# Ranking minibinder variants against ribosomal protein uL30

The starting design is a 67-residue minibinder that sits against a largely helical patch of large ribosomal subunit protein uL30, from the Terrabacteria group.

Target sequence: MAASLRVTQIKSTISHIARNRATVRALGLKRIGHTVEIPDNPATRGMVRQVRFLVTVEEVGGSSKSTAAAANADAGEEKA

Starting design: GKTPGDLSLMELLAIAEEVVRRYGLDESATYREARRLIRRRFPKVSEEDILIIYILIMGLVEARANQ

Computed backbone of the complex, before any changes:
């Protein structure tokens, strides 16, 4: 588990379903290009996974950032 | 709202943790079931916040299942 997650909004929420829009608002993201820092835990990783197409994620205080294919929180969980 | 007194991410997380612990939720919990329990315990929580609390709940129960 990293110390925190730095999440940047890269796409608009306008055409997305209410759940995804609410998730982006709860993260504190207000516009494209806005970056927020949140604690890294299983619950917050679930939030980021919900909106993975709208944001980029950088782990702070942990491993180097992963490629986009590995960024969907599967790098932080047991992998079969 | 984003006025003083609105639930923050940390408050939403705390609610999710309490609901999981109090009602023994696991990875089979449905949104409808979670919404009912959240409303029962925290009747003033908005529908928007319930969506977020449910997402947080699912993250918590998944982590417990994967240890």
């Amino acid at each position: 588990m990293a110390a925190s997650l730095r999440v940047t909004q890269i796409k608009s929420t306008i055409s997305h379903i209410a759940r995804n829009r609410a998730t982006v608002r709860a993260l504190g993201l207000k516009r494209i290009g806005h970056t927020v820092e949140i604690p890294d835990n299983p619950a917050t990783r679930g939030m980021v996974r919900q909106v993975r197409f709208l944001v980029t994620v950088e782990e702070v205080g942990g491993s180097s950032k992963s490629t986009a294919a590995a960024a969907n929180a599967d790098a932080g969980e047991e992998k079969a | 709202g984003k006025t003083p007194g609105d639930l923050s991410l940390m408050e939403l997380l705390a609610i999710a943790e309490e609901v999981v612990r109090r009602y023994g939720l696991d990875e089979s919990a449905t949104y409808r079931e979670a919404r009912r329990l959240i409303r029962r315990r925290f009747p003033k929580v908005s529908e928007e916040d319930i969506l977020i609390i449910y997402i947080l709940i699912m993250g918590l129960v998944e982590a417990r299942a994967n240890q």

Binder helix 3 supplies most of the interface, laying I52, I55 and L56 around target M47, while its E48 and E62 form salt bridges with target R25 and R49. Helix 1 adds L9 and M10 beside a target strand. All structures and binding effects here are computed, not measured. Each trial modifies the reference, the best design so far, and is compared with it.

## Trial 1

Problem. How does binder helix 3 take L to P at position 51, I to L at 52 and L to F at 60?

Solution. The variant is far inferior by the score. The original residues touch target R19, A22, T23, A26, A43 and M47, but the variant cannot be placed reliably. No single mutation can be blamed.

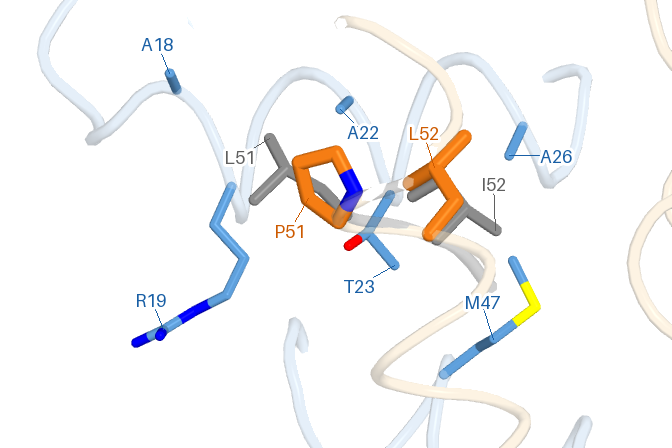
I52L and L51P overlaid on the earlier pose, with old side chains gray, new ones orange and target residues, including R19, A22 and M47, blue. Here and below, any dashes link polar atoms that lie close in one sampled model; a bond that most other predictions lack is treated as absent in the text.

## Trial 2

Problem. What follows from L to R at position 9, in helix 1?

Solution. It comes out far behind in the prediction. Leucine nestles against target I38 and M47, whereas arginine yields no dependable pose. This hydrophobic patch probably accommodates a long, charged side chain poorly.

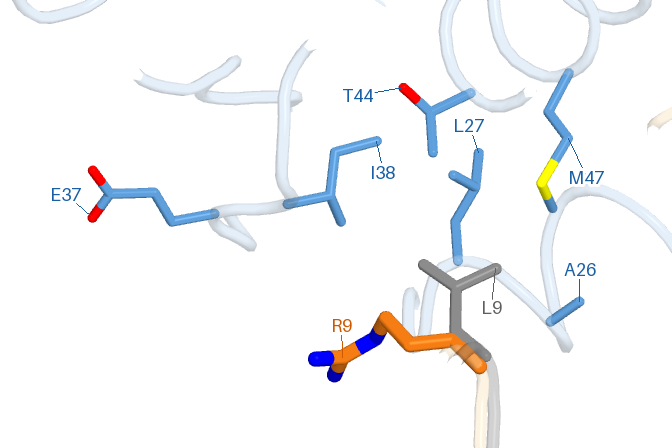
L9R overlaid on the earlier pose, near target I38 and M47.

## Trial 3

Problem. What about K to G at position 2, L to A at 9 and E to D at 48?

Solution. By the score, the combination is far inferior, and its placement is uncertain. Binder K2 has no stable contact to lose. Shortening L9 could cost packing against target I38 and M47, and shortening E48 could strain the bridge to target R25, but these effects are not separated.

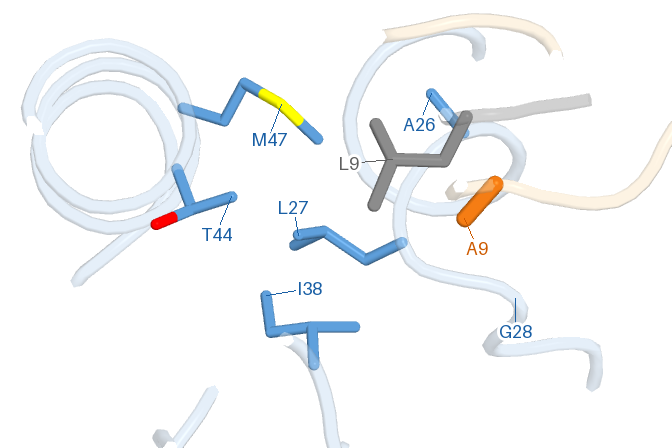
L9A with target A26, I38 and M47.

## Trial 4

Problem. How does D to Y at position 6, in the binder's opening loop, fare?

Solution. Tyrosine comes out ahead in the prediction and enters the reference. Aspartate has no lasting contact, while tyrosine rests against target R25. An aromatic ring offers arginine a broad packing surface, which plausibly explains the gain.

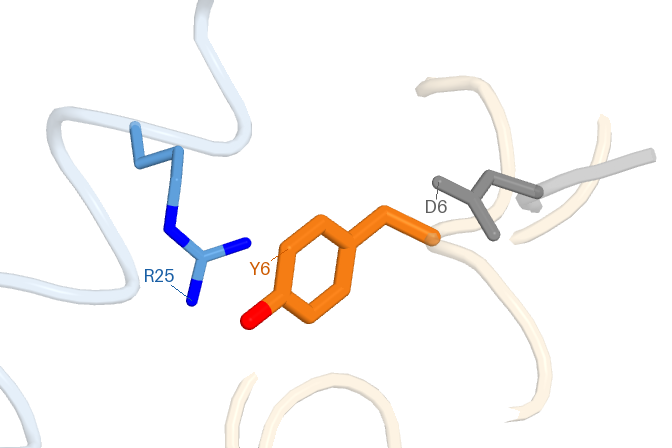
D6Y beside target R25.

## Trial 5

Problem. What does L to M at position 56, in helix 3, do?

Solution. The mutation is superior by the score and is kept. Both side chains meet target A43 and M47, so the contacts alone do not explain it. Flexible, unbranched methionine may fit that surface more closely.

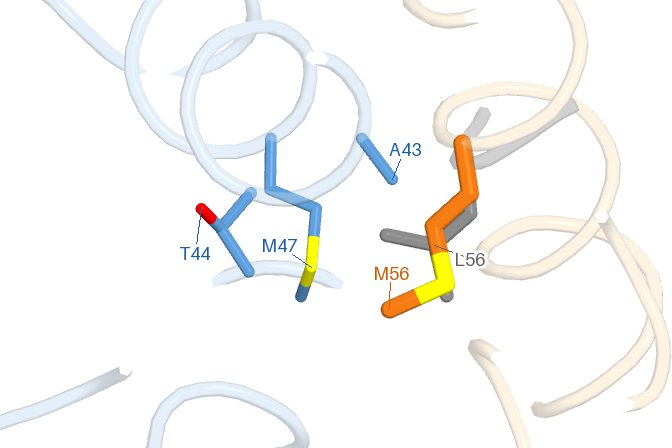
L56M with target A43, T44 and M47.

## Trial 6

Problem. Where does G to F at position 59, in helix 3, rank?

Solution. It falls behind in the prediction. Glycine only grazes target P42. Phenylalanine reaches target G46 and R49, but binder I55 loses target M47 and Q50, suggesting that the ring props the helices apart.

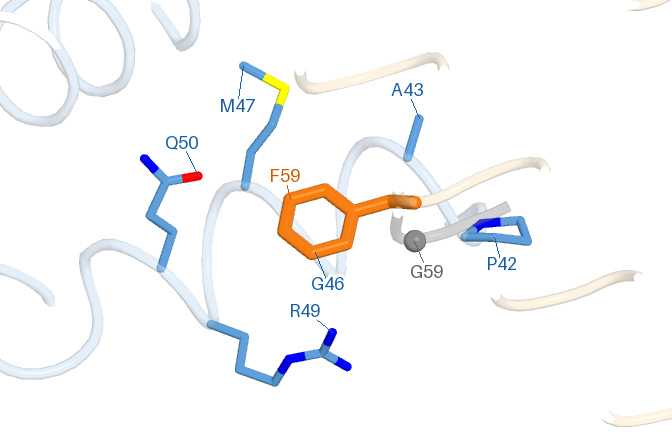
G59F with target P42, G46, M47, R49 and Q50.

## Trial 7

Problem. What is the effect of I to V at position 52, in helix 3?

Solution. Valine is superior by the score and joins the reference. It keeps target A22, A26 and M47 while giving up T23. Removing one carbon may ease a tight fit while preserving the hydrophobic packing.

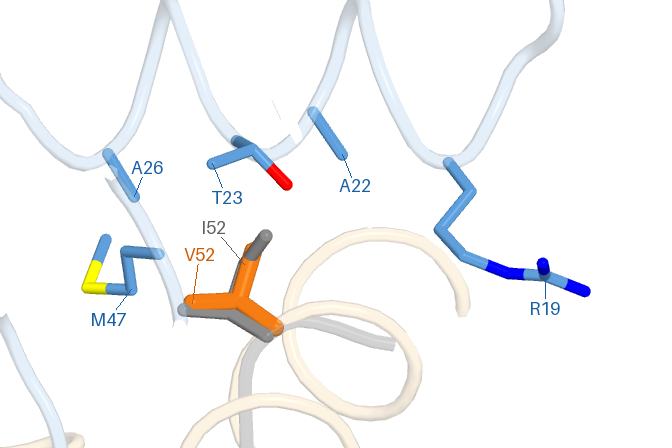
I52V with target A22, T23, A26 and M47.

## Trial 8

Problem. How does M to Q at position 10, in helix 1, compare?

Solution. The prediction is about level, so M10 stays. Either side chain only brushes target P39, which may be why a polar amide is tolerated. Binder L51 and I55 pick up target R19 and G46, respectively, without evident benefit.

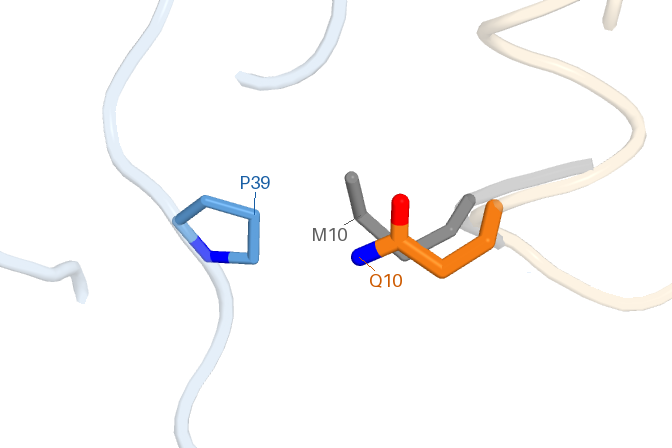
M10Q beside target P39.

## Trial 9

Problem. What happens with G to I at position 59?

Solution. This variant lands far behind in the prediction. Where glycine skims target P42, isoleucine presses on G46 and M47. Binder L13 and L51 gain target A43 and A22, but binder V52 and I55 lose target M47, and binder Y6 loses target R25. As with phenylalanine, added bulk seems to displace existing packing.

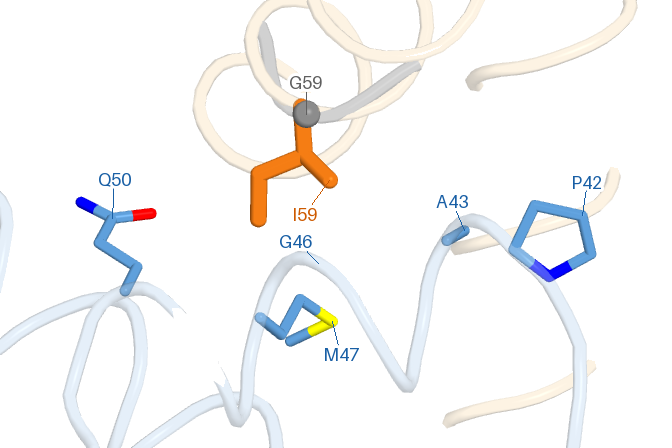
G59I near target G46 and M47, with the old binder superimposed on the new pose.

## Trial 10

Problem. How do E to K at position 48, I to Y at 55 and A to I at 63 act together?

Solution. They are far inferior by the score, leaving no trustworthy pose. Lysine puts a like charge where glutamate pairs with target R25. The other mutations enlarge side chains facing target R19, M47 and Q50 (position 55) and P42 (position 63). Repulsion, crowding or both could be responsible.

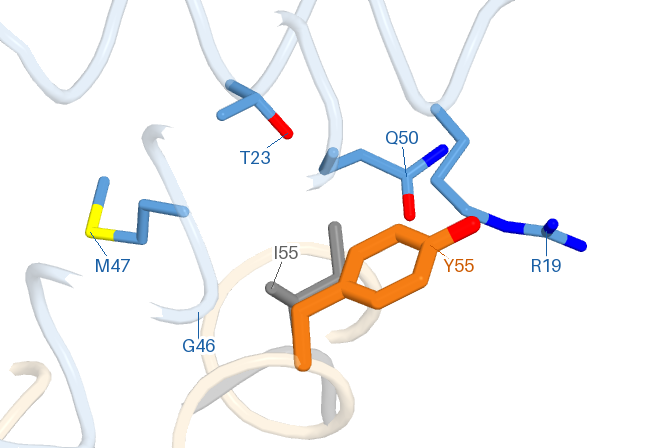
I55Y overlaid on the earlier pose, near target R19, M47 and Q50.

## Trial 11

Problem. What comes of L to Y at position 12, V to M at 52 and I to V at 55?

Solution. The prediction puts this set far behind, with no reliable placement. Binder L12 scarcely reaches target A26, while binder V52 and I55 both lean on target M47. Reshaping that pair may spoil the central fit, though the tyrosine could also contribute.

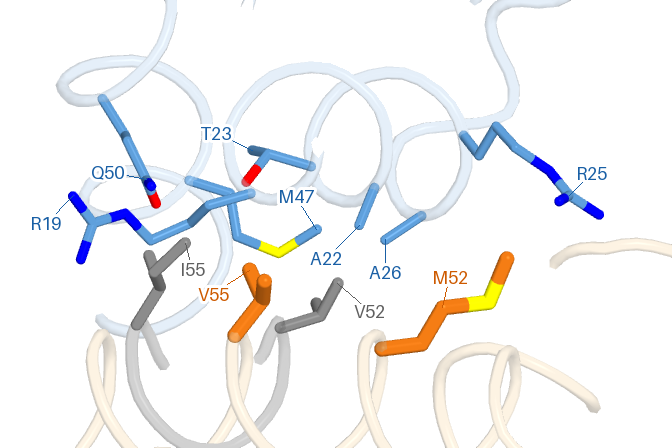
I55V and V52M with target R19, A22, A26, M47 and Q50.

## Trial 12

Problem. In the binder's loops, what do K to P at position 2, T to P at 3 and F to Y at 42 do?

Solution. Together they come out ahead in the prediction, and all are carried forward. Binder P3 gains a contact with target R25 that threonine lacks, while positions 2 and 42 still have no steady partner. The prolines may also stiffen the loop, but the credit belongs to the group.

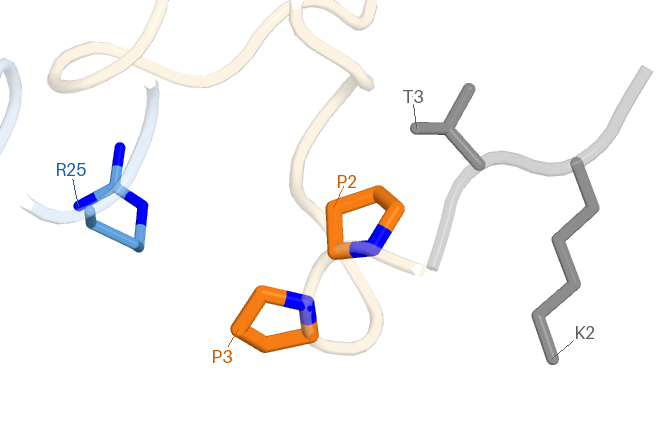
T3P and K2P with target R25, the old binder superimposed on the new pose.

## Trial 13

Problem. How does D to E at position 49, in helix 3, fare?

Solution. Glutamate is inferior by the score. In the reference, binder D49 forms a salt bridge with target R25, whereas E49 holds no steady contact. The charge is unchanged, so the extra length probably misplaces the carboxylate.

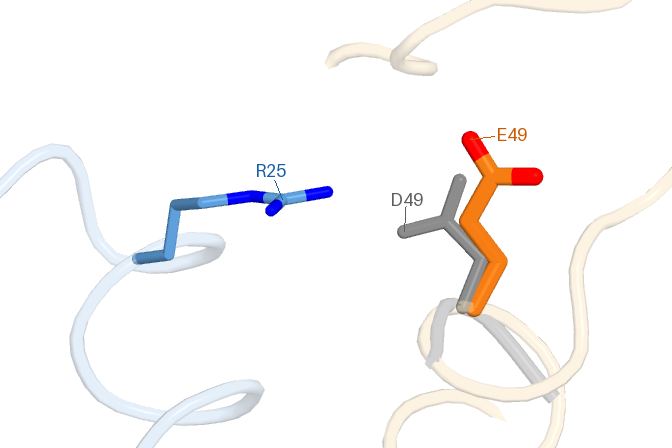
D49E beside target R25.

## Trial 14

Problem. What follows from L to I at position 13, in helix 1?

Solution. The two are roughly tied by the score, and leucine remains. Glancing contacts with target N41 and A43 give way to packing against T44. Either hydrophobic shape appears adequate here.

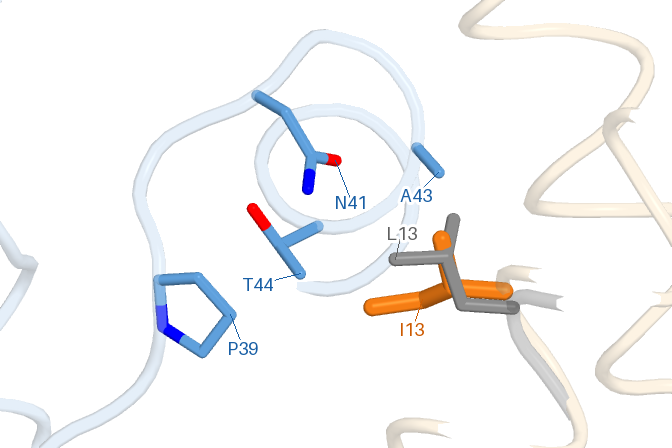
L13I with target N41, A43 and T44.

## Trial 15

Problem. What does L to P at position 51 do on its own?

Solution. It comes out about even in the prediction and is not adopted. Contact shifts from target A18 to R19. Proline often disrupts helices, but may be tolerated this near the start of helix 3. That argues against blaming it alone for trial 1, although the reference has since changed.

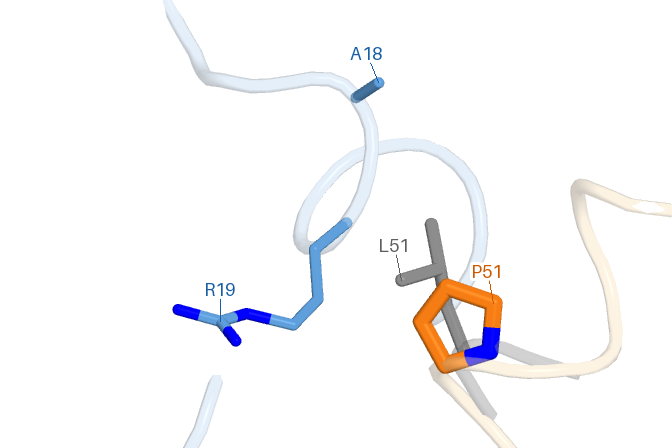
L51P with target A18 and R19.

## Trial 16

Problem. Where does L to Y at position 60, in helix 3, rank?

Solution. The score hardly moves, so L60 stays. Tyrosine retains target A43 and adds P42, while binder L13 gains target T44. There seems to be room for a ring, but the extra contacts bring no predicted advantage.

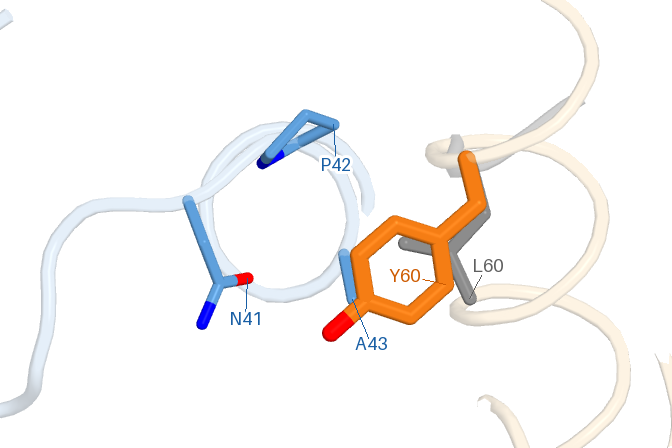
L60Y with target N41, P42 and A43.

## Trial 17

Problem. What is the effect of I to D at position 55?

Solution. Aspartate is far inferior by the score. It forms a salt bridge with target R19 but gives up isoleucine's packing against R19, M47 and Q50. The ion pair apparently cannot repay the loss of hydrophobic contact and the cost of partly burying a charge.

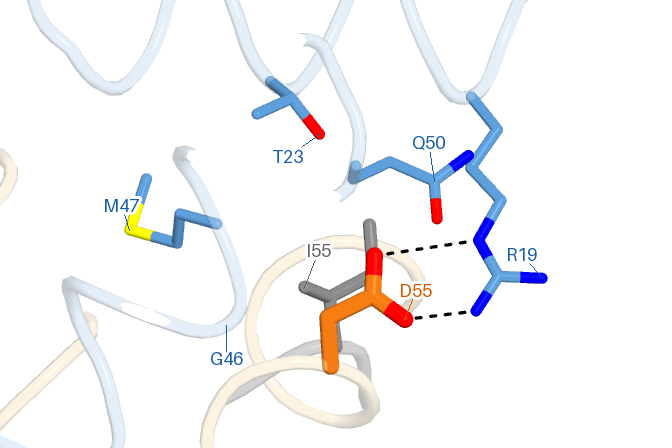
I55D with target R19, M47 and Q50.

## Trial 18

Problem. How does E to W at position 62, late in helix 3, compare?

Solution. The prediction is essentially unchanged, and E62 is retained. The salt bridge to target R49 disappears, and tryptophan finds no stable partner. That bridge probably contributes little, as is common for ion pairs exposed to water.

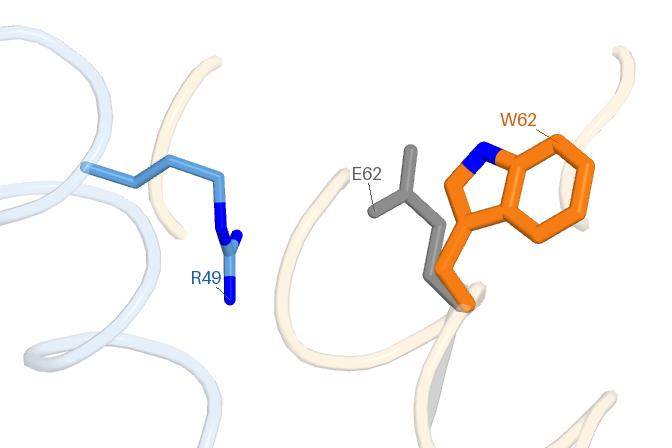
E62W with target R49.

## What this target wants from a binder

The best design overall is the reference from trial 12, carrying P2, P3, Y6, Y42, V52 and M56. It comes out far ahead of the start in the prediction, with a confidently modelled interface.

Final design: GPPPGYLSLMELLAIAEEVVRRYGLDESATYREARRLIRRRYPKVSEEDILVIYIMIMGLVEARANQ

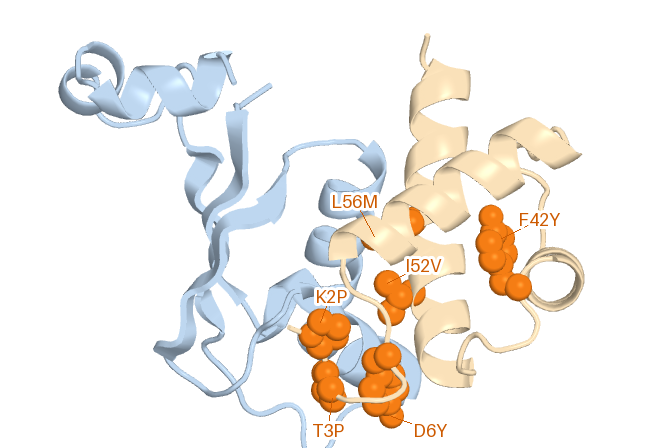
The final complex, with the target pale blue, the binder pale orange and side chains that differ from the start as orange spheres.

The predictions favor a closely fitted hydrophobic cluster around target M47: leucine at binder position 9, valine at 52, isoleucine at 55 and methionine at 56. Glycine at 59 seems to let that cluster sit close.

Around target R25, they favor tyrosine at binder position 6 and aspartate over glutamate at 49. Binder E48 and P3 also engage this arginine, though neither is tested alone. Binder positions 10, 13, 51, 60 and 62 tolerate the single mutations tried.

The changes to avoid, for predicted binding, are a charge at binder position 9 or 55 and bulk at 59. Where a new contact or salt bridge comes at the expense of packing on target M47, the predictions favor keeping the packing.